The target is an OsmC family protein from Aquificota, possibly one domain of it.

Target sequence: MAEEKTAVIKLTDEGFIGMMENKDFVLNLTNTTFNATDLMLISIGYCFGITVDAYVKHKNLSISNLRINVKGKKHETENRYEKVDIEVSFDGNLTPEQRERIITIGKRGCTVSNSMLKAPEINVILL

The starting antibody, with heavy chain HC and light chain LC each numbered sequentially from its first residue: VH: QVQLQESGPGLVKPSETLSLTCAVSGHIIEISDELGWIRQPPGRGLEWIGSIGFENNIYTNPSLKSRATISVDTSKNQFSLKLNSVTAADTAVYYCAREEDDIIAFLYWGQGTLVTVSS VL: DIQLTQSPSFLSASVGDRVTIICRASQGISNLLAWYQQKPGKAPKLLIYAASRLLSGVPSRFSGSGSGTEFTLTISSLQPEDFATYYCQQTDLYPFTFGQGTKVEIK

A model of the two together, with the target as the first chain:
């Protein structure tokens, strides 16, 4: 019925690795130059971008140079990001209405940003 | 010309499931459509029930506490609403609606169908 | 959830009057606000989308303005066929929400 995904994060002798239960890949997180909140911002931009790309391909619209800048601002006193700006640019011979539709589709359809706007229940369980 | 038409039972007993179908003509449903269900209790305002959005993702109003199920049947060019465990508060005119690509708003509406929840 | 509050809820006016209806959003929705007209027994009819864009076929006496959190529907010279209930709707984010409505009646 509802989609479920399981990510597994393991600490090995060499550092952290990440994987998805249903996918054949291993993400090496050992000694990276980025941190968890960098991944959060990247995931927002990626989610928005793949939604936009799917829409424009479906409508047979020609765009190029799709770029998404995701700017996060951390709260001054609380340990959380308080503001995330998604800045989108692309080239294409499109009407203003088509451009607005593309942005609206990306915004409405992004599961990652929707999950931040309506925070999920977070439970920590010791097995 | 794009036309939407609701159909389904006009009377539903309390605790049962309200089931409606919207037939779409003049347009072939595609994954880029925004297809919505909106209701209006007699003498009251409009309430969005839910939509099928891009890539057939389903969104429903949290106020309905997961009682609403929306689906699309592309082979019949229809989309549907089921609302579980109805009470008298669910008595309303039910509309289906479609957002036009170039107009970010519900442009096409069905005529509406009154569903009464009564013993 | 984005709450929309319309003011006034009721408005009594004469033919020829300038009518103004305000819709306030609980958070910014840029220009993603629609206005609908509804007459008794009929489905809502779209008048304005994207806050200020007049739908083709809608009389030019209707206009919309605003962005962010405050939006206005204006009827420059009220006509007999304009006595109806008016709703705003935000089209920015799920769940989509409507204002509570403004009924425009004959004075």

Every structure and every binding outcome described here comes from computer prediction, and none has been measured.

What happens when E55I/E99S goes into the HC, the first swap in CDR-H2 and the second in CDR-H3? The modelled interaction gets much weaker, so the parent sequence stays as it is. In that parent, HC E99 forms salt bridges with target R101 and R108, while HC E55 only just reaches target A54. The altered complex can't be modelled with confidence, so its new contacts can't be read. A likely reason for the drop is that serine has no charge to offer the two arginines, though the step doesn't separate E99S from E55I.

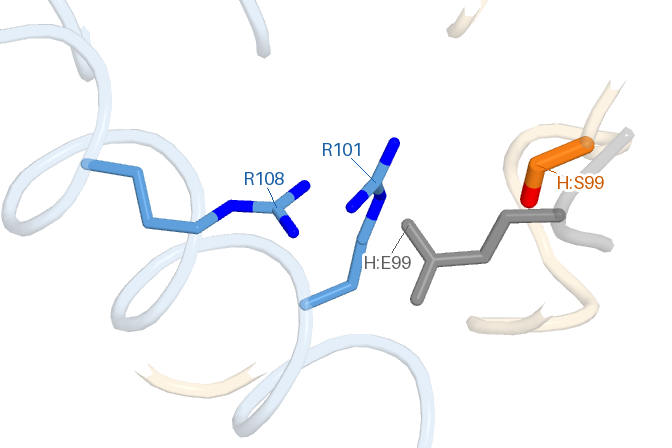
Close-up of HC E99S with target R101 and R108; the old side chain is gray, the new one orange and the target's residues blue. The close-ups each come from a single predicted structure, whose polar contacts are dashed; only those that persist from model to model count as bonds in the text.

What does a step combining HC S32T/D102W with LC N31S do, touching CDR-H1, CDR-H3 and CDR-L1? It is predicted to improve binding, and the triple variant becomes the parent sequence. HC S32 packs against target Y55 and its backbone hydrogen-bonds to R101; T32 gives up that bond but packs against Y55, H58 and K59. HC D102 rests on target E97, whereas W102 lies against Q98 and R101. LC S31 gains a hydrogen bond to target E100, although LC R53 loses its salt bridge to the same residue. Removing an acid that sits beside acidic E97 may help, but the three swaps can't be credited separately.

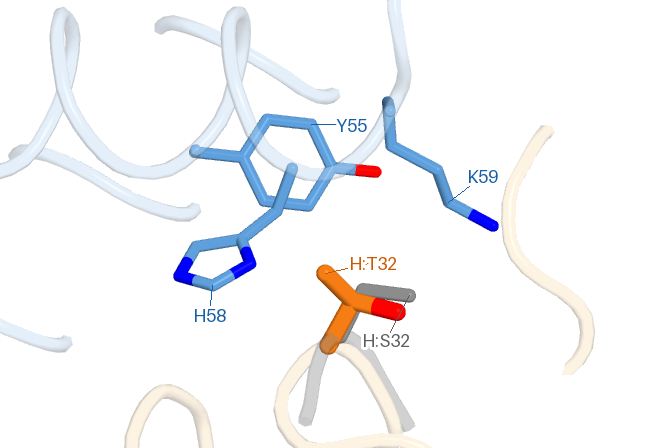
Close-up of HC S32T with target Y55, H58 and K59.

Can HC D101 in CDR-H3 become the longer acid E, alongside LC L93S/Y94F in CDR-L3? Predicted affinity decreases, and the parent sequence is kept. HC D101 bridges to both target K59 and R101; E101 keeps the K59 salt bridge and the backbone hydrogen bond to R101, but not the salt bridge to R101. LC L93 packs against target K107, and S93 touches nothing steadily. LC F94 still packs against R108, as Y94 does. Serine is probably too small to replace leucine's contact, yet the loss can't be pinned on any one swap.

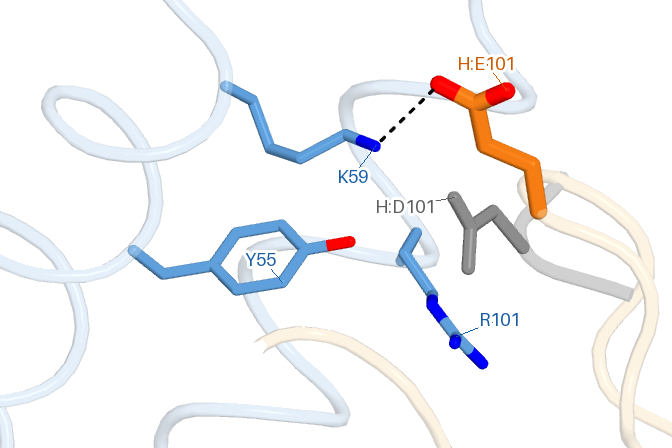
Close-up of HC D101E with target Y55, K59 and R101.

How does the LC fare with two tryptophans in CDR-L3, T91W/Y94W? The predicted effect is positive, and both swaps are carried forward in the parent sequence. LC T91 holds target R108 through hydrogen bonds from its backbone and side chain; W91 packs against R108 instead. LC Y94 also packs on R108, while W94 moves over to K118, packing there and adding a backbone hydrogen bond. Some charge pairing is lost elsewhere, including the salt bridge between HC E30 and target K59. The broad aromatic rings plausibly suit these long, positively charged side chains.

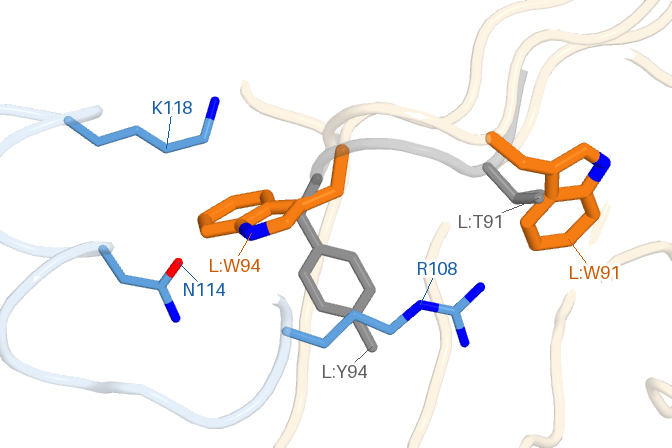
Close-up of LC Y94W and T91W with target R108, N114 and K118.

Does the HC tolerate T32A in CDR-H1 together with Y59K in CDR-H2? The step is expected to hurt, so the parent sequence doesn't change. HC T32 packs against target Y55, H58 and K59; A32 keeps only Y55, though its backbone regains a hydrogen bond to R101. HC Y59 packs on target R108 and its side chain hydrogen-bonds to that residue's backbone, but the lysine that replaces it makes no steady contact. Repulsion between this new positive charge and R108 is a plausible cause, with the loss shared between two swaps.

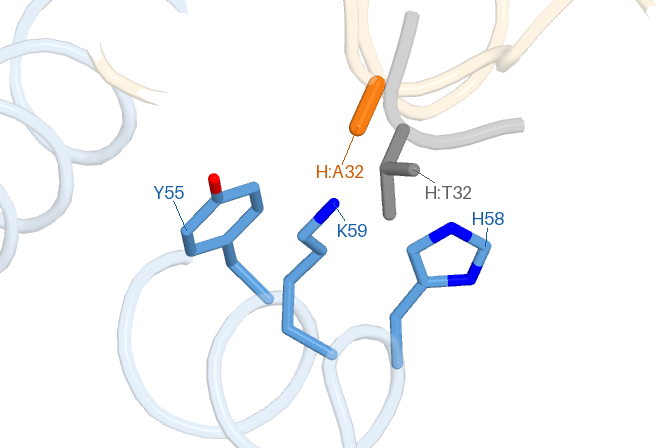
Close-up of HC T32A with target Y55, H58 and K59.

What if HC F54 in CDR-H2 grows to W while I104 in CDR-H3 becomes L? Binding is predicted to be badly impaired, and the parent sequence remains in place. There, HC F54 packs among target T51, A54, Y55, H58 and I105, and HC I104 lies against E100, R101 and T104. The model gives no trustworthy placement for the variant, so what replaces these contacts is unknown. Tryptophan may be too bulky for the space that phenylalanine fills, but the leucine could also be at fault.

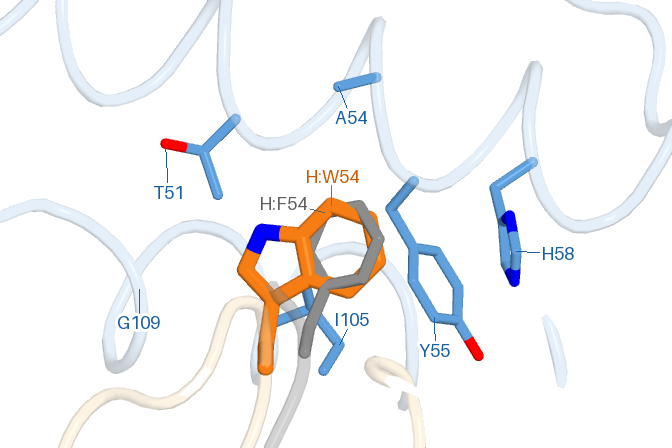
Close-up of HC F54W with target T51, A54, Y55, H58, I105 and G109.

Is a slightly smaller HC residue acceptable in CDR-H3, as I104V, when LC F96Y is made in CDR-L3? The modelled interaction gets weaker, and the parent sequence holds. HC I104 packs against target E100, R101 and T104, whereas V104 keeps only T104. LC F96 packs on target R108; Y96 hydrogen-bonds to it instead. LC L93 gains contacts with L117 and K118, which evidently don't make up the difference. Valine's shorter side chain probably reaches less of the target, although F96Y may contribute to the loss.

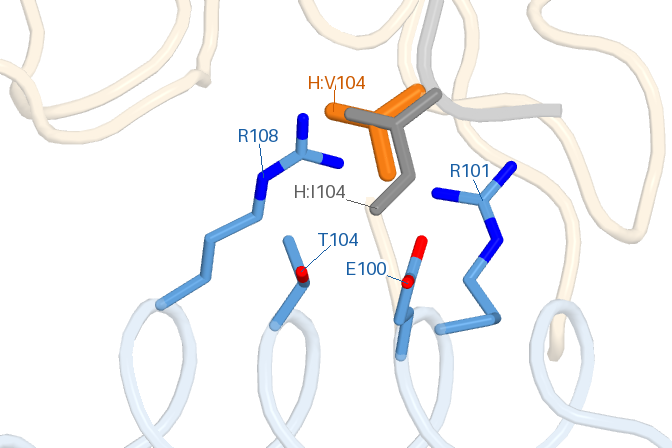
Close-up of HC I104V with target E100, R101, T104 and R108.

What comes of HC F54L in CDR-H2, joined by LC L32V in CDR-L1 and W91Q in CDR-L3? Predicted affinity decreases sharply, leaving the parent sequence unchanged. HC L54 still packs against target Y55 and I105 but loses T51, A54 and H58. LC L32 packs on target E100, and V32 has no steady contact. LC Q91 hydrogen-bonds to R108 where W91 packs against it. New contacts do appear, such as HC E55 hydrogen-bonding to H58. All three replacements are smaller, so lost packing surface is a reasonable explanation for the group as a whole.

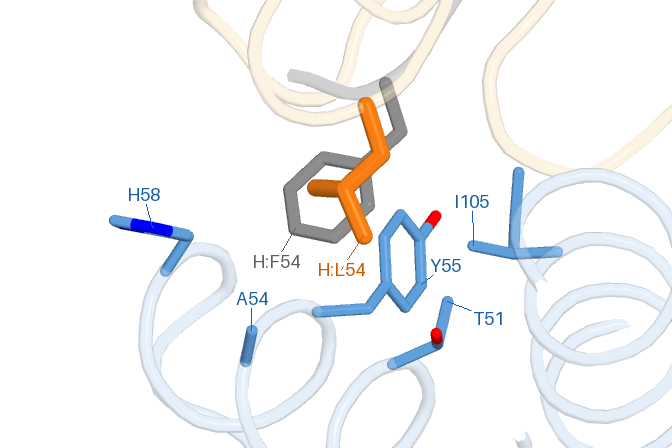
Close-up of HC F54L with target T51, A54, Y55, H58 and I105.

Does the HC gain from N57K in CDR-H2 and E100D in CDR-H3? The pair is predicted to improve binding and joins the parent sequence. HC N57 only grazes target G109, while K57 packs against it and its side chain hydrogen-bonds to the glycine's backbone. HC D100 keeps the backbone hydrogen bond to target R101 that E100 already has. Lysine's greater length probably lets it reach G109, so the contacts point towards N57K, without proving that E100D is neutral.

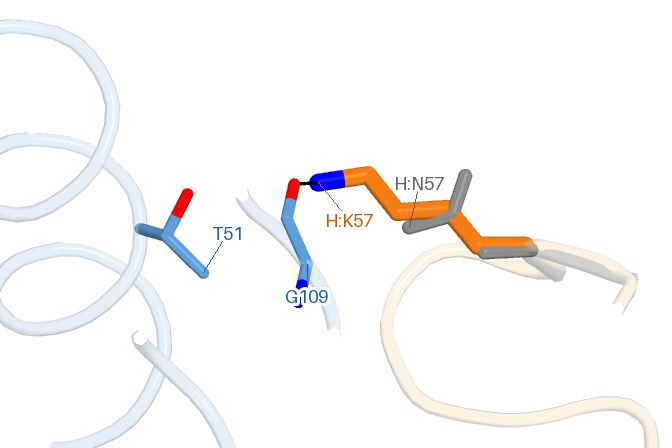
Close-up of HC N57K with target T51 and G109.

How do three LC swaps behave together, Y49E in the framework and P95R/F96V in CDR-L3? They are expected to hurt, and the parent sequence is retained. LC F96 packs against target R108, but V96 has no steady contact. LC Y49 and P95 lie only at the margins, near target E97 and K118, and their replacements touch nothing steadily. LC D92 also loses its salt bridge and backbone hydrogen bond to K107, while L93 picks up packing on K107 and L117. Valine is smaller and has no aromatic ring, which may explain the lost R108 contact, but not necessarily the whole result.

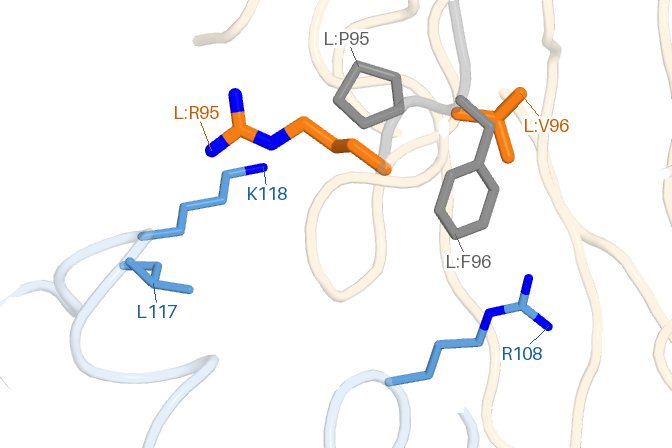
Close-up of LC F96V and P95R with target R108, L117 and K118.

Could an acid serve at LC position 94 in CDR-L3, as W94D, with HC I103Q in CDR-H3? The predicted effect is strongly negative, so the parent sequence stands. LC W94 packs on target K118 and hydrogen-bonds to N114; D94 leaves both and forms a salt bridge with R108. Meanwhile HC E99 loses its own salt bridge to R108, and LC W91 no longer packs there. HC Q103 lacks the backbone hydrogen bond to R101 that I103 makes. The small aspartate probably can't replace tryptophan's broad surface, even with a new charge pair, though I103Q may share the blame.

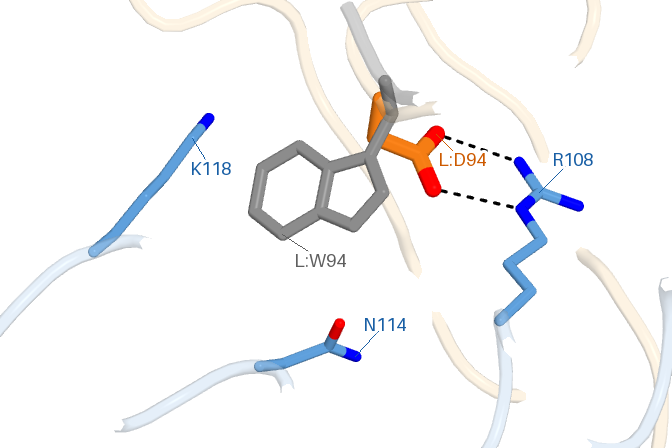
Close-up of LC W94D with target R108, N114 and K118.

What follows from HC D100G/I104Y in CDR-H3 with LC F96R in CDR-L3? The modelled interaction becomes far weaker, and the parent sequence is untouched. In it, HC D100 makes a backbone hydrogen bond to target R101, HC I104 packs against E100, R101 and T104, and LC F96 packs on R108. No reliable arrangement emerges for the variant, so its contacts stay unknown. Placing arginine where F96 meets R108 likely sets like charges against each other, but any of the three swaps could be responsible.

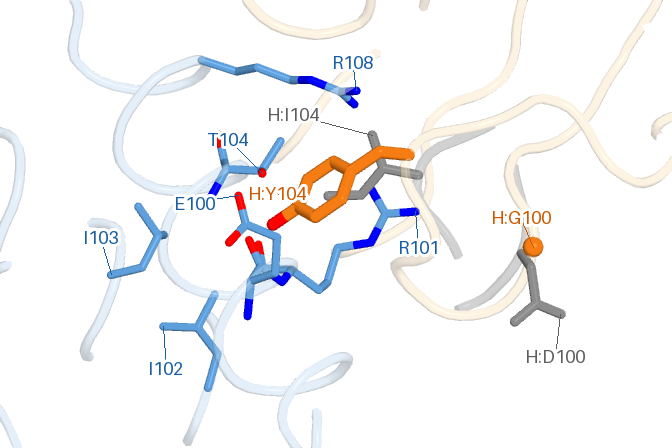
HC I104Y and D100G laid onto the earlier design's pose, with target E100, R101, I102, I103, T104 and R108.

Does the HC respond to E55L in CDR-H2 and L107A in CDR-H3? Predicted affinity is essentially unchanged, and the parent sequence is not replaced. HC E55 just reaches target A54, and L55 just reaches H58. Position 107 has no steady target contact with either residue. Elsewhere, HC E99 gains packing on R101 while I103 loses its backbone hydrogen bond there. With so little contact at the swapped positions, a small effect is unsurprising.

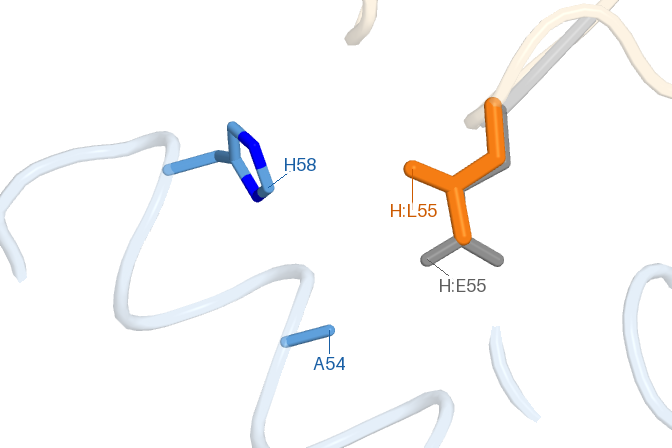
Close-up of HC E55L with target A54 and H58.

And if HC L107A is paired with F106Y, also in CDR-H3? The predicted effect is close to nil, so the parent sequence carries on as before. Neither position makes steady contact with the target, before or after the swaps. Their distance from the target probably explains why the added hydroxyl and the smaller side chain matter so little.

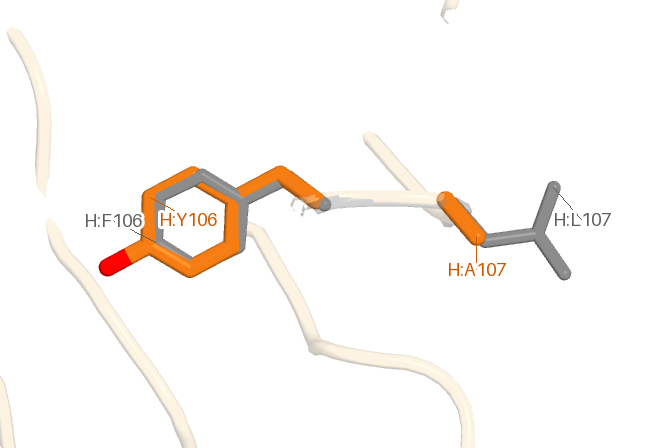
Close-up of HC F106Y and L107A, with no target residue close enough to be drawn.

Which design is the overall best? It is the parent sequence set by N57K/E100D, which also carries HC S32T/D102W and LC N31S/T91W/Y94W. Its predicted affinity is far higher than that of the starting antibody.

Final sequence: VH: QVQLQESGPGLVKPSETLSLTCAVSGHIIEITDELGWIRQPPGRGLEWIGSIGFENKIYTNPSLKSRATISVDTSKNQFSLKLNSVTAADTAVYYCAREDDWIIAFLYWGQGTLVTVSS VL: DIQLTQSPSFLSASVGDRVTIICRASQGISSLLAWYQQKPGKAPKLLIYAASRLLSGVPSRFSGSGSGTEFTLTISSLQPEDFATYYCQQWDLWPFTFGQGTKVEIK

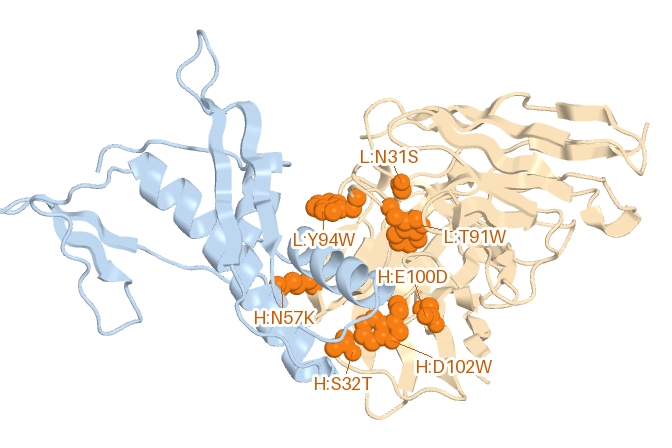
The whole final complex, with the target pale blue, the binder pale orange and the side chains that differ from the start shown as orange spheres.

What, then, does this target want from a binder? The predictions favor acids facing its positive patch: HC E99 towards R101 and R108, HC D101 towards K59, and LC D92 towards K107. They also favor close packing by HC F54 and I104. Both larger and smaller replacements at these two positions appear only in losing steps, always with other swaps.

On the light chain, aromatic residues suit the basic side chains: W91 and F96 against R108, and W94 against K118. Every replacement tried for these three falls in a losing combination. On the heavy chain, T32 and W102 add packing, Y59 holds R108, and K57 reaches G109.

The predictions advise against bringing new positive charge up to R108, as in HC Y59K and LC F96R, and against trading broad packing for a small polar or acidic group. HC 106 and 107 look like freer positions. HC 55 may be too, since E55L changes little, but E55I sits in a losing pair, so some caution remains.